# Reading the interface of a minibinder and a flavodoxin-like protein

The starting design was a 79-residue helical minibinder set against a flavodoxin-like domain-containing protein from Burkholderiaceae. Every structure and every effect on binding described here came from computation, not from experiment.

Target sequence: MSAPSRILVVFYSRSETTAEFAGRLAAELDGDYERLQEVDFGRRAGPFGFLRSILDVVRKRPAHLRPMTHALANYDVVLVGTPVWAARASTPVATWLAQHGHEVRATAFFCTMGARGSEDTFAQMQQLAHRAPLATCAISARDMQRDVAVEKVARFVLAIKDALAAREREVVVR

Starting binder sequence: SKEDEVYEALEKARSGDRKERRRVKKLAKVLVELAEGDEDEDEFDDFEEEDEEYLLEAFAKAFKSASPEKKRRVIESAR

Here is the predicted structure of the unmutated complex.
């Protein structure tokens, strides 16, 4: 019987919405948790910060990230979480994936959004990571107002566990 | 009022007026520069239409919440 997979939840959150789901996922998966931090922390707050964030995304400006505190080599799966900005991953997450996506063994993606944009966001994230995620989970504002968000998180956790179990069986057979 | 002129420009930009969209993009840049306290040299945008719509919404929210002084300076920069 093999040891359980080591899981890290990496995310960016401007307001706390994404952070709450990241924390729940880390707890449910018994994983570690890391919020991406920018060197110029705090300039994204409020309506002006929102405008800046949209401008950064549409101009494709990279973020300047502070170093990670967790060593990615210690983890079998990294969950990557982002708010959706203009149908794309937040600038910190996009920058992180471009820099580090190839370094991880497996990924899964989650996002928080107003009403839509998750499919384009996950496609971008997959392209930046150069690999398909084990699972994806998109949580809309409407989902958050109802028990639907809880159910989506539970399905995402199950999908990740099932994908890991299937990969383990394939390795053993072959 | 002068502030009403900005909201009128936003309404026209949302309906597809290309001249007003360019005007609002300029105002958005100025508003961000005022909030950050310095001016950055940014490339002119060649935004796709969908990106412009996100920008218009973000500008509307930021301008509505701006102090009267920031609103005045944004309006003056549009001349």
């Amino acid at each position: 019987m093999s040891a359980p997979s080591r899981i890290l939840v990496v995310f960016y959150s401007r307001s706390e919405t994404t952070a709450e789901f990241a924390g729940r996922l880390a707890a449910e998966l018994d994983g570690d948790y890391e919020r991406l931090q920018e060197v110029d922390f705090g300039r994204r707050a409020g309506p002006f910060g929102f405008l800046r964030s949209i401008l950064d995304v549409v101009r494709k400006r990279p973020a300047h990230l502070r170093p990670m505190t967790h060593a990615l080599a210690n983890y079998d799966v990294v969950l990557v979480g982002t708010p959706v900005w203009a149908a794309r991953a937040s600038t910190p997450v996009a920058t992180w994936l471009a820099q580090h996506g190839h370094e991880v063994r497996a990924t899964a993606f989650f996002c928080t959004m107003g009403a839509r944009g998750s499919e384009d966001t996950f496609a971008q994230m997959q392209q930046l990571a150069h690999r398909a995620p084990l699972a994806t989970c998109a949580i809309s504002a409407r989902d958050m107002q109802r028990d639907v968000a809880v159910e989506k998180v539970a399905r995402f956790v199950l999908a990740i566990k099932d994908a890991l179990a299937a990969r383990e069986r394939e390795v053993v057979v072959r | 009022s002068k502030e009403d002129e900005v909201y009128e420009a936003l309404e026209k930009a949302r309906s597809g007026d290309r001249k007003e969209r360019r005007r609002v993009k300029k105002l958005a840049k100025v508003l961000v520069e005022l909030a950050e306290g310095d001016e950055d040299e940014d490339e002119f945008d060649d935004f796709e239409e969908e990106d412009e719509e996100y920008l218009l919404e973000a500008f509307a929210k930021a301008f509505k919440s701006a102090s009267p002084e920031k609103k005045r300076r944004v309006i003056e920069s549009a001349r």

The binder's second and third helices lay against a hydrophobic helical stretch of the target, made up of Pro47, Phe48, Phe50, Leu51, Ile54, Leu55 and Val58. Around this patch, the target's Arg43, Arg52, Arg59, Arg61 and Arg88 formed salt bridges with acidic binder residues in those helices and the loop between them.

## Helix 3 and the loop before it

The first candidate, K61F, replaced a helix 3 lysine that rested on the target's Phe50. The variant's predicted grip on the target was looser than before. It could not be placed reliably, so no contacts explained why a ring fared poorly beside an aromatic neighbour.

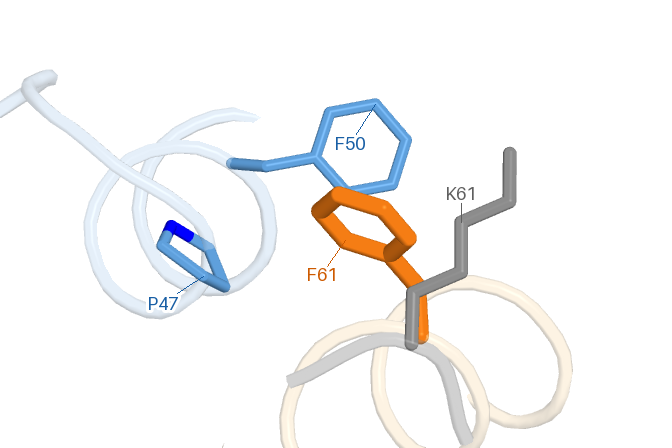
K61F is shown near the target's Pro47 and Phe50, with the old side chain gray, the new one orange and target residues blue. The close-ups each come from a single predicted structure, whose polar contacts are dashed; the text goes by what most predictions agree on, which may be fewer bonds.

Y54D/L55A changed two helix 3 residues: Tyr54, which touched the target's Ala86, and Leu55, which met the target's own Leu55. There was reason to expect that the pair made binding much weaker. No dependable pose emerged. Loss of hydrophobic surface was a plausible cause, though the two effects could not be separated.

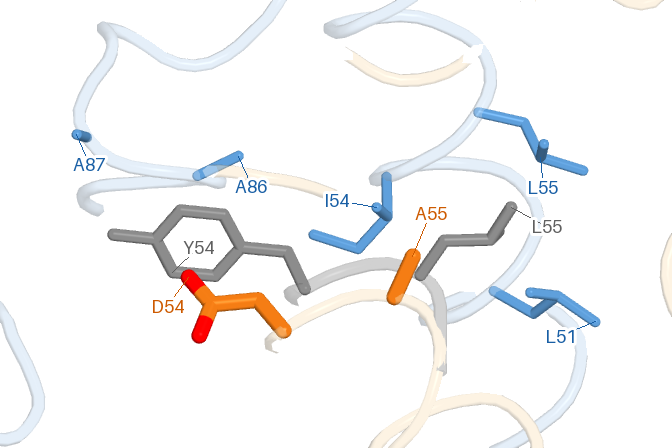
Y54D/L55A is laid onto the earlier design's pose, beside the target's Leu51, Ile54, Leu55 and Ala86.

D42Y/F47Y altered the loop, where Asp42 paired with the target's Arg59 and Arg61, and Phe47 lay against its Leu55, Val58 and Arg59. Once both tyrosines were introduced, the design became a weaker binder in the prediction. Tyr42 hydrogen-bonded to the target's Arg43 and Asp56 but lacked the salt bridges, while Tyr47 kept only Val58. The binder's Glu50 also came near the target's like-charged Asp120. Together, these costs may have outweighed the new hydrogen bonds.

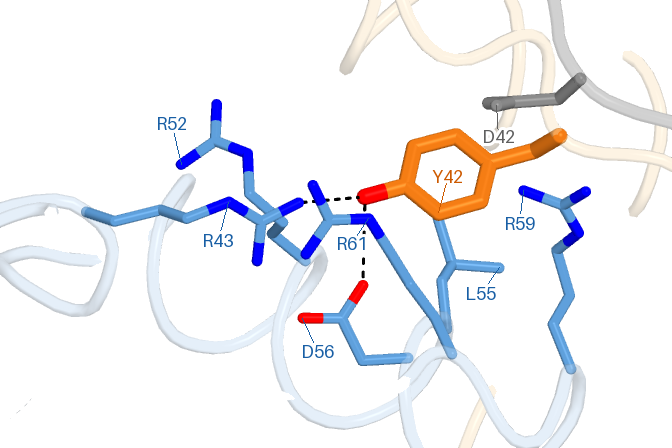
D42Y is shown among the target's Arg43, Asp56, Arg59 and Arg61.

## The helices over the hydrophobic patch

V32L/A35E, also made in the starting design, changed helix 2. Val32 had touched the target's Leu51, Arg52 and Leu55, and Ala35 its Phe48. As a result of the pair, considerable predicted affinity was gained, and this candidate became the current lead. Leu32 settled on Leu51 and Glu35 stayed against Phe48, while the binder's Leu55 gained contact with the target's Ile54. The longer side chains may have seated the helices better, and an extra acid could suit an arginine-rich surface, but neither mutation was tested alone.

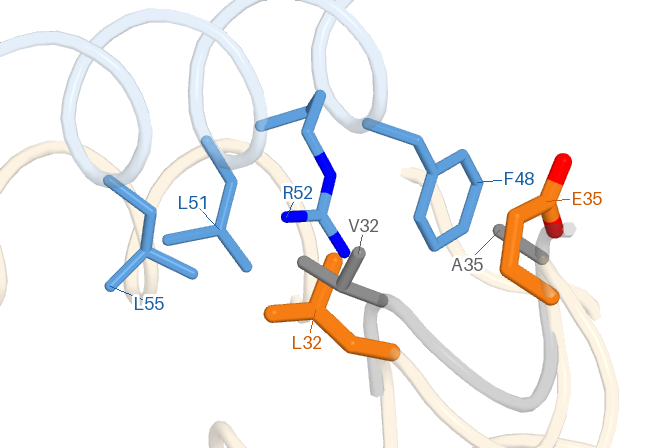
V32L/A35E is shown against the target's Phe48, Leu51, Arg52 and Leu55.

Y54I exchanged the tyrosine that leaned on the target's Ala86. The variant's affinity was estimated to be far lower than that of the current lead. Its placement was uncertain, but the result suggested that hydrophobic character alone was insufficient here: a short, branched isoleucine may not reach the target loop as tyrosine did.

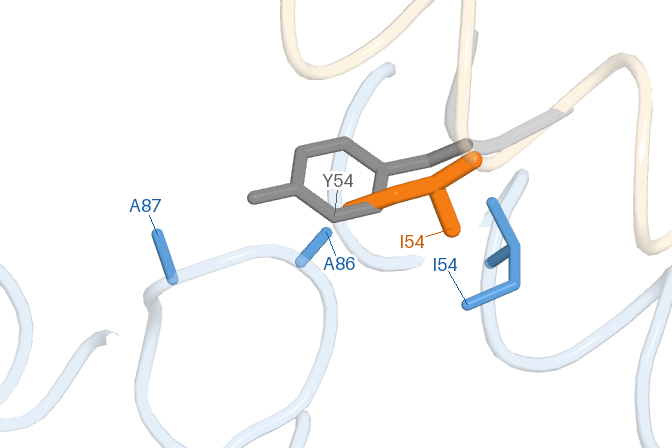
Y54I is shown near the target's Ile54, Ala86 and Ala87.

L31R/D51L replaced Leu31, which lay on the target's Phe48, and Asp51, which touched its Val58 and paired with its Arg88. The variant's modelled grip was far looser than before, and no trustworthy pose was found. Putting a charge into a hydrophobic contact, removing a salt bridge, or both could have been responsible.

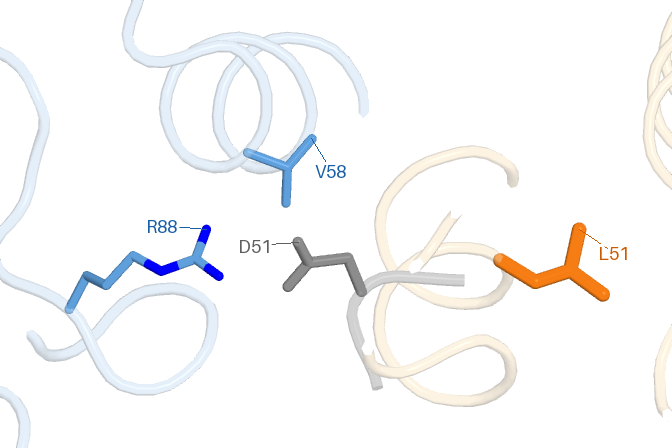
D51L is overlaid on the earlier design's pose, next to the target's Val58 and Arg88.

## The loop beside the target's Arg52

In the current lead, the loop residue Asp40 formed a salt bridge with the target's Arg52. There was reason to expect that the next mutation, D40W, made binding much weaker. Trp40 reached the target's Leu55 and Arg61, but contacts shifted elsewhere: despite some gains, the binder's Leu55 and Ala62 lost the target's Ile54 and Leu51, respectively. The bulky ring may have disturbed the seating of helix 3.

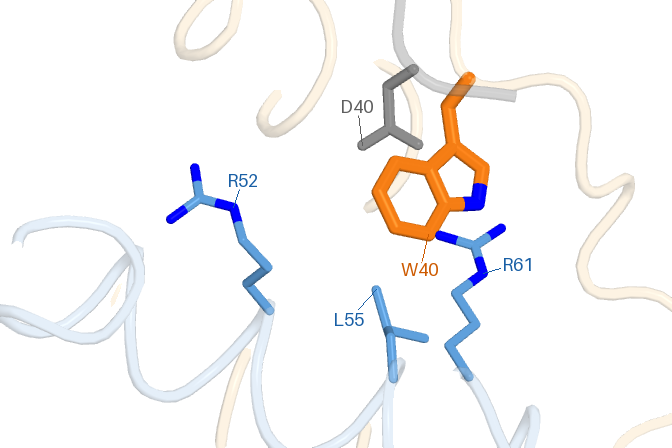
D40W is shown with the target's Arg52, Leu55 and Arg61.

D40V replaced the same aspartate, again removing its bridge to Arg52. Once it was introduced, the design became a tighter binder by computation and took over as the current lead. Val40 only grazed the target's Arg52 and Leu55. However, the binder's Leu32 gained contact with Arg52, and its Asp42 reached the target's Leu55, albeit near the negative Asp56. A small side chain may have let the loop settle in a way tryptophan did not.

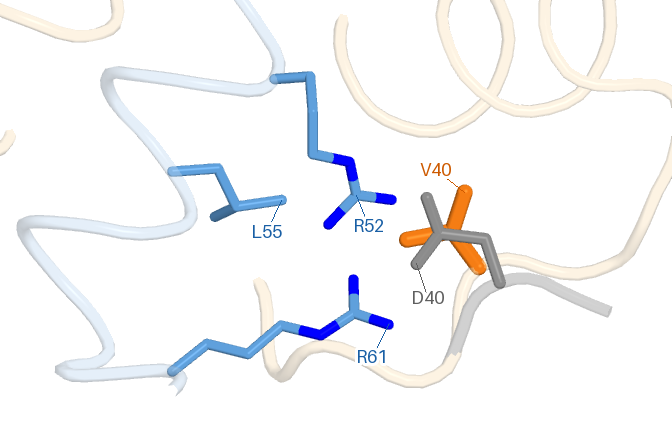
D40V is shown with the target's Arg52, Leu55 and Arg61.

## Around the target's Pro47, Phe50 and Leu51

L27M/K61F combined a change at Leu27, which had no lasting target contact, with one at Lys61, which still touched the target's Phe50. As a result, predicted affinity was neither appreciably gained nor lost, and the current lead stayed. Met27 made no regular contact either, while Phe61 lay against the target's Pro47 and Phe50.

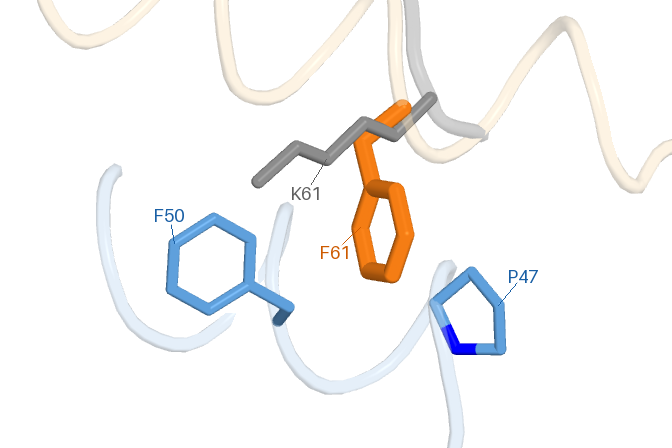
K61F, from L27M/K61F, is shown beside the target's Pro47 and Phe50.

K61F was then made alone in the current lead, replacing the same lysine on Phe50. The variant's affinity was estimated to be close to that of the lead, and it was not kept. Phe61 again touched Pro47 and Phe50, so this added contact apparently offered little. The same mutation had been unfavourable in the starting design, suggesting that its effect depended on the surrounding sequence.

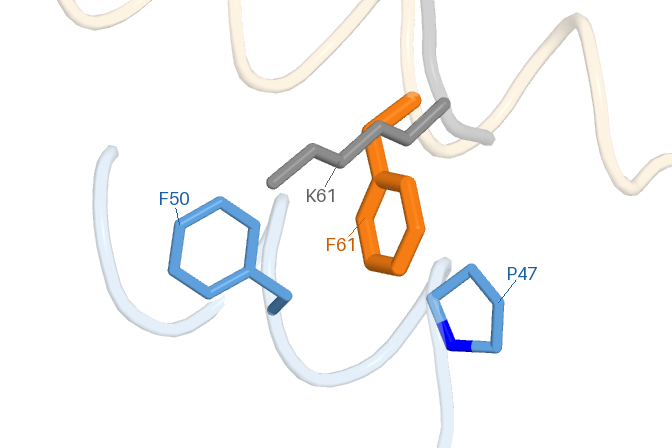
K61F alone is shown beside the target's Pro47 and Phe50.

L32R replaced the leucine that rested on the target's Leu51 and Arg52. The variant's predicted grip was far looser than before. Arg32 touched the target's Leu51 and Leu55 but came close to its Arg61. The binder's Glu43 gained a bridge to Arg61, while its Asp42 lost one to Arg52. A positive charge was probably a poor fit among these arginines.

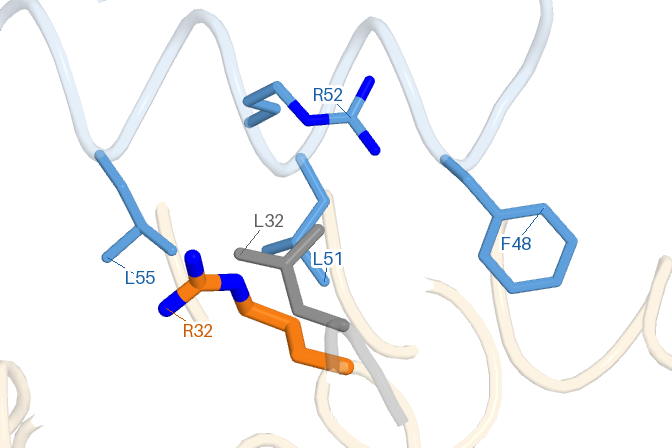
L32R is shown against the target's Phe48, Leu51, Arg52 and Leu55.

S65L/A66L enlarged two residues around the end of helix 3, where Ser65 touched the target's Pro47 and Ala66 its Phe48. There was reason to expect much weaker binding from this pair. Leu66 kept Phe48, but Leu65 found no consistent partner, and the binder's Asp45 lost a backbone hydrogen bond to the target's Arg59. This corner may have had too little room for two leucines.

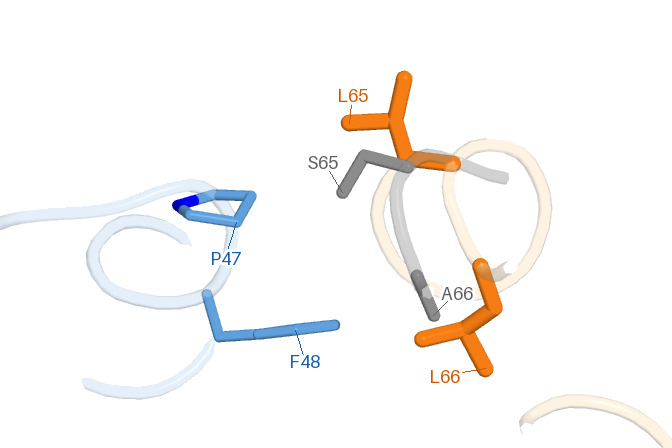
S65L/A66L is shown beside the target's Pro47 and Phe48.

## The acidic loop and its neighbours in helix 2

E43W replaced a loop glutamate that made a backbone hydrogen bond to the target's Arg59. Once it was introduced, the design became a far weaker binder in the model. Trp43 lay on the target's Leu55 and Arg59, while the binder's Asp42 lost both that leucine and its bridge to Arg52. The ring seemed to have gained its contacts at a neighbour's expense.

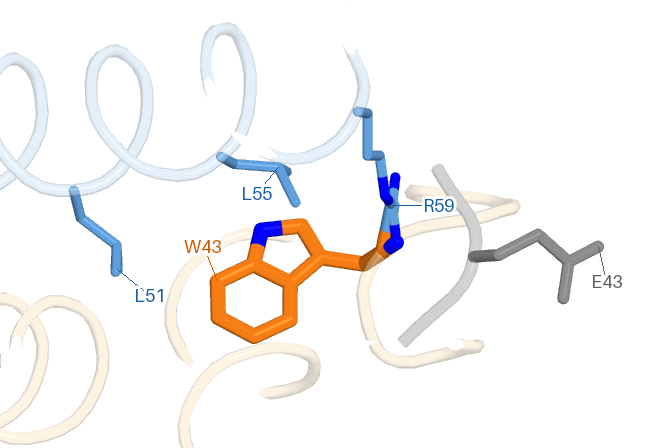
E43W is shown with the target's Leu51, Leu55 and Arg59.

E35M/F47L changed Glu35, on the target's Phe48, and Phe47, which spanned its Leu55, Val58 and Arg59. As a result, much of the computed affinity was lost. The variant had no well-defined pose, so the loss of the acid and of the ring both remained possible explanations.

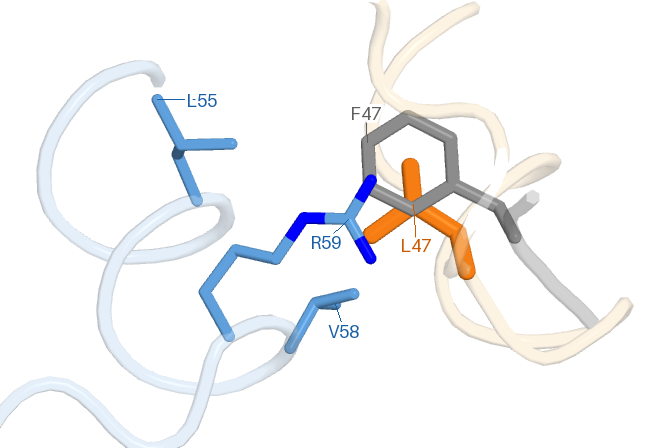
F47L is superimposed on the earlier design's pose, by the target's Leu55, Val58 and Arg59.

K25M/D42E altered Lys25, which had no persistent target contact, and Asp42, which bridged to the target's Arg52 and touched its Leu55 near Asp56. The variant's affinity was estimated to be higher than that of the current lead, and both mutations were kept. Glu42 bridged to both Arg52 and Arg61 and touched Leu55 and Arg59, although Asp56 remained close. Met25 found no steady partner. Glutamate's extra reach was an appealing explanation, but a contribution from K25M could not be excluded.

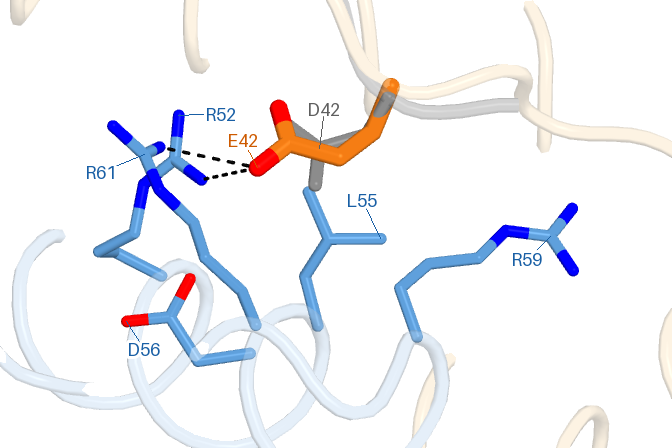
D42E is shown among the target's Arg52, Leu55, Asp56, Arg59 and Arg61.

E36I/F47I replaced Glu36, which paired with the target's Arg43 and Arg52, and Phe47, still on its Leu55, Val58 and Arg59. The variant's expected grip was far looser than before. Ile36 made no stable contact, Ile47 retained only Val58, and the binder's Glu42 lost its bridge to Arg52. Reduced charge pairing and reduced packing could each have contributed.

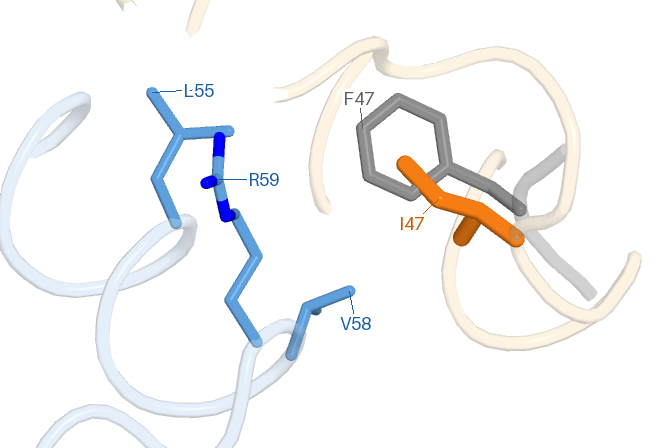
F47I is shown against the target's Leu55, Val58 and Arg59.

## The interface as a whole

The best design overall carried K25M/V32L/A35E/D40V/D42E. Its interface was modelled with confidence, and its predicted binding was far stronger than that of the starting design.

Final binder sequence: SKEDEVYEALEKARSGDRKERRRVMKLAKVLLELEEGDEVEEEFDDFEEEDEEYLLEAFAKAFKSASPEKKRRVIESAR

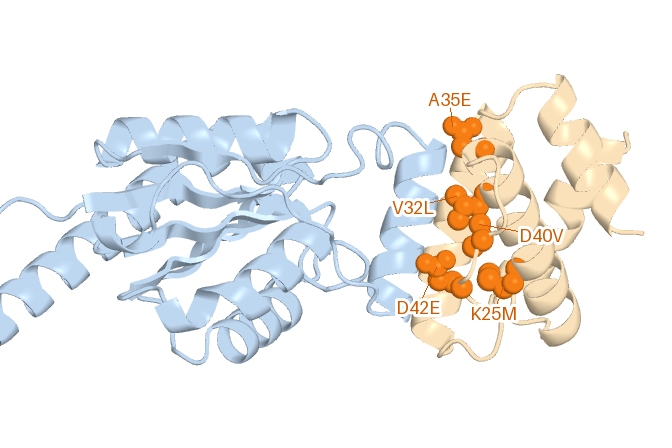
The final complex is shown with the target pale blue, the binder pale orange and the side chains that differ from the start as orange spheres.

The predictions favoured a binder that covered the target's hydrophobic helix and offered acids to the surrounding arginines. On the binder, Leu31, Leu32 and Leu55 supplied aliphatic packing, Phe47 and Tyr54 supplied rings, and small residues at 58, 62, 65 and 66 lay close against the target. Glu35 rested on the target's Phe48, while Glu36, Glu42 and Asp51 made the salt bridges. At binder position 40, valine was preferred to aspartate or tryptophan.

The predictions disfavoured arginine at binder position 32, tryptophan at 40 or 43, isoleucine at 54 and paired leucines at 65 and 66. Every candidate that replaced Phe47 also fell behind, though each carried a second mutation. Overall, they favoured modest side-chain changes that preserved the existing packing over large rings added to the interface.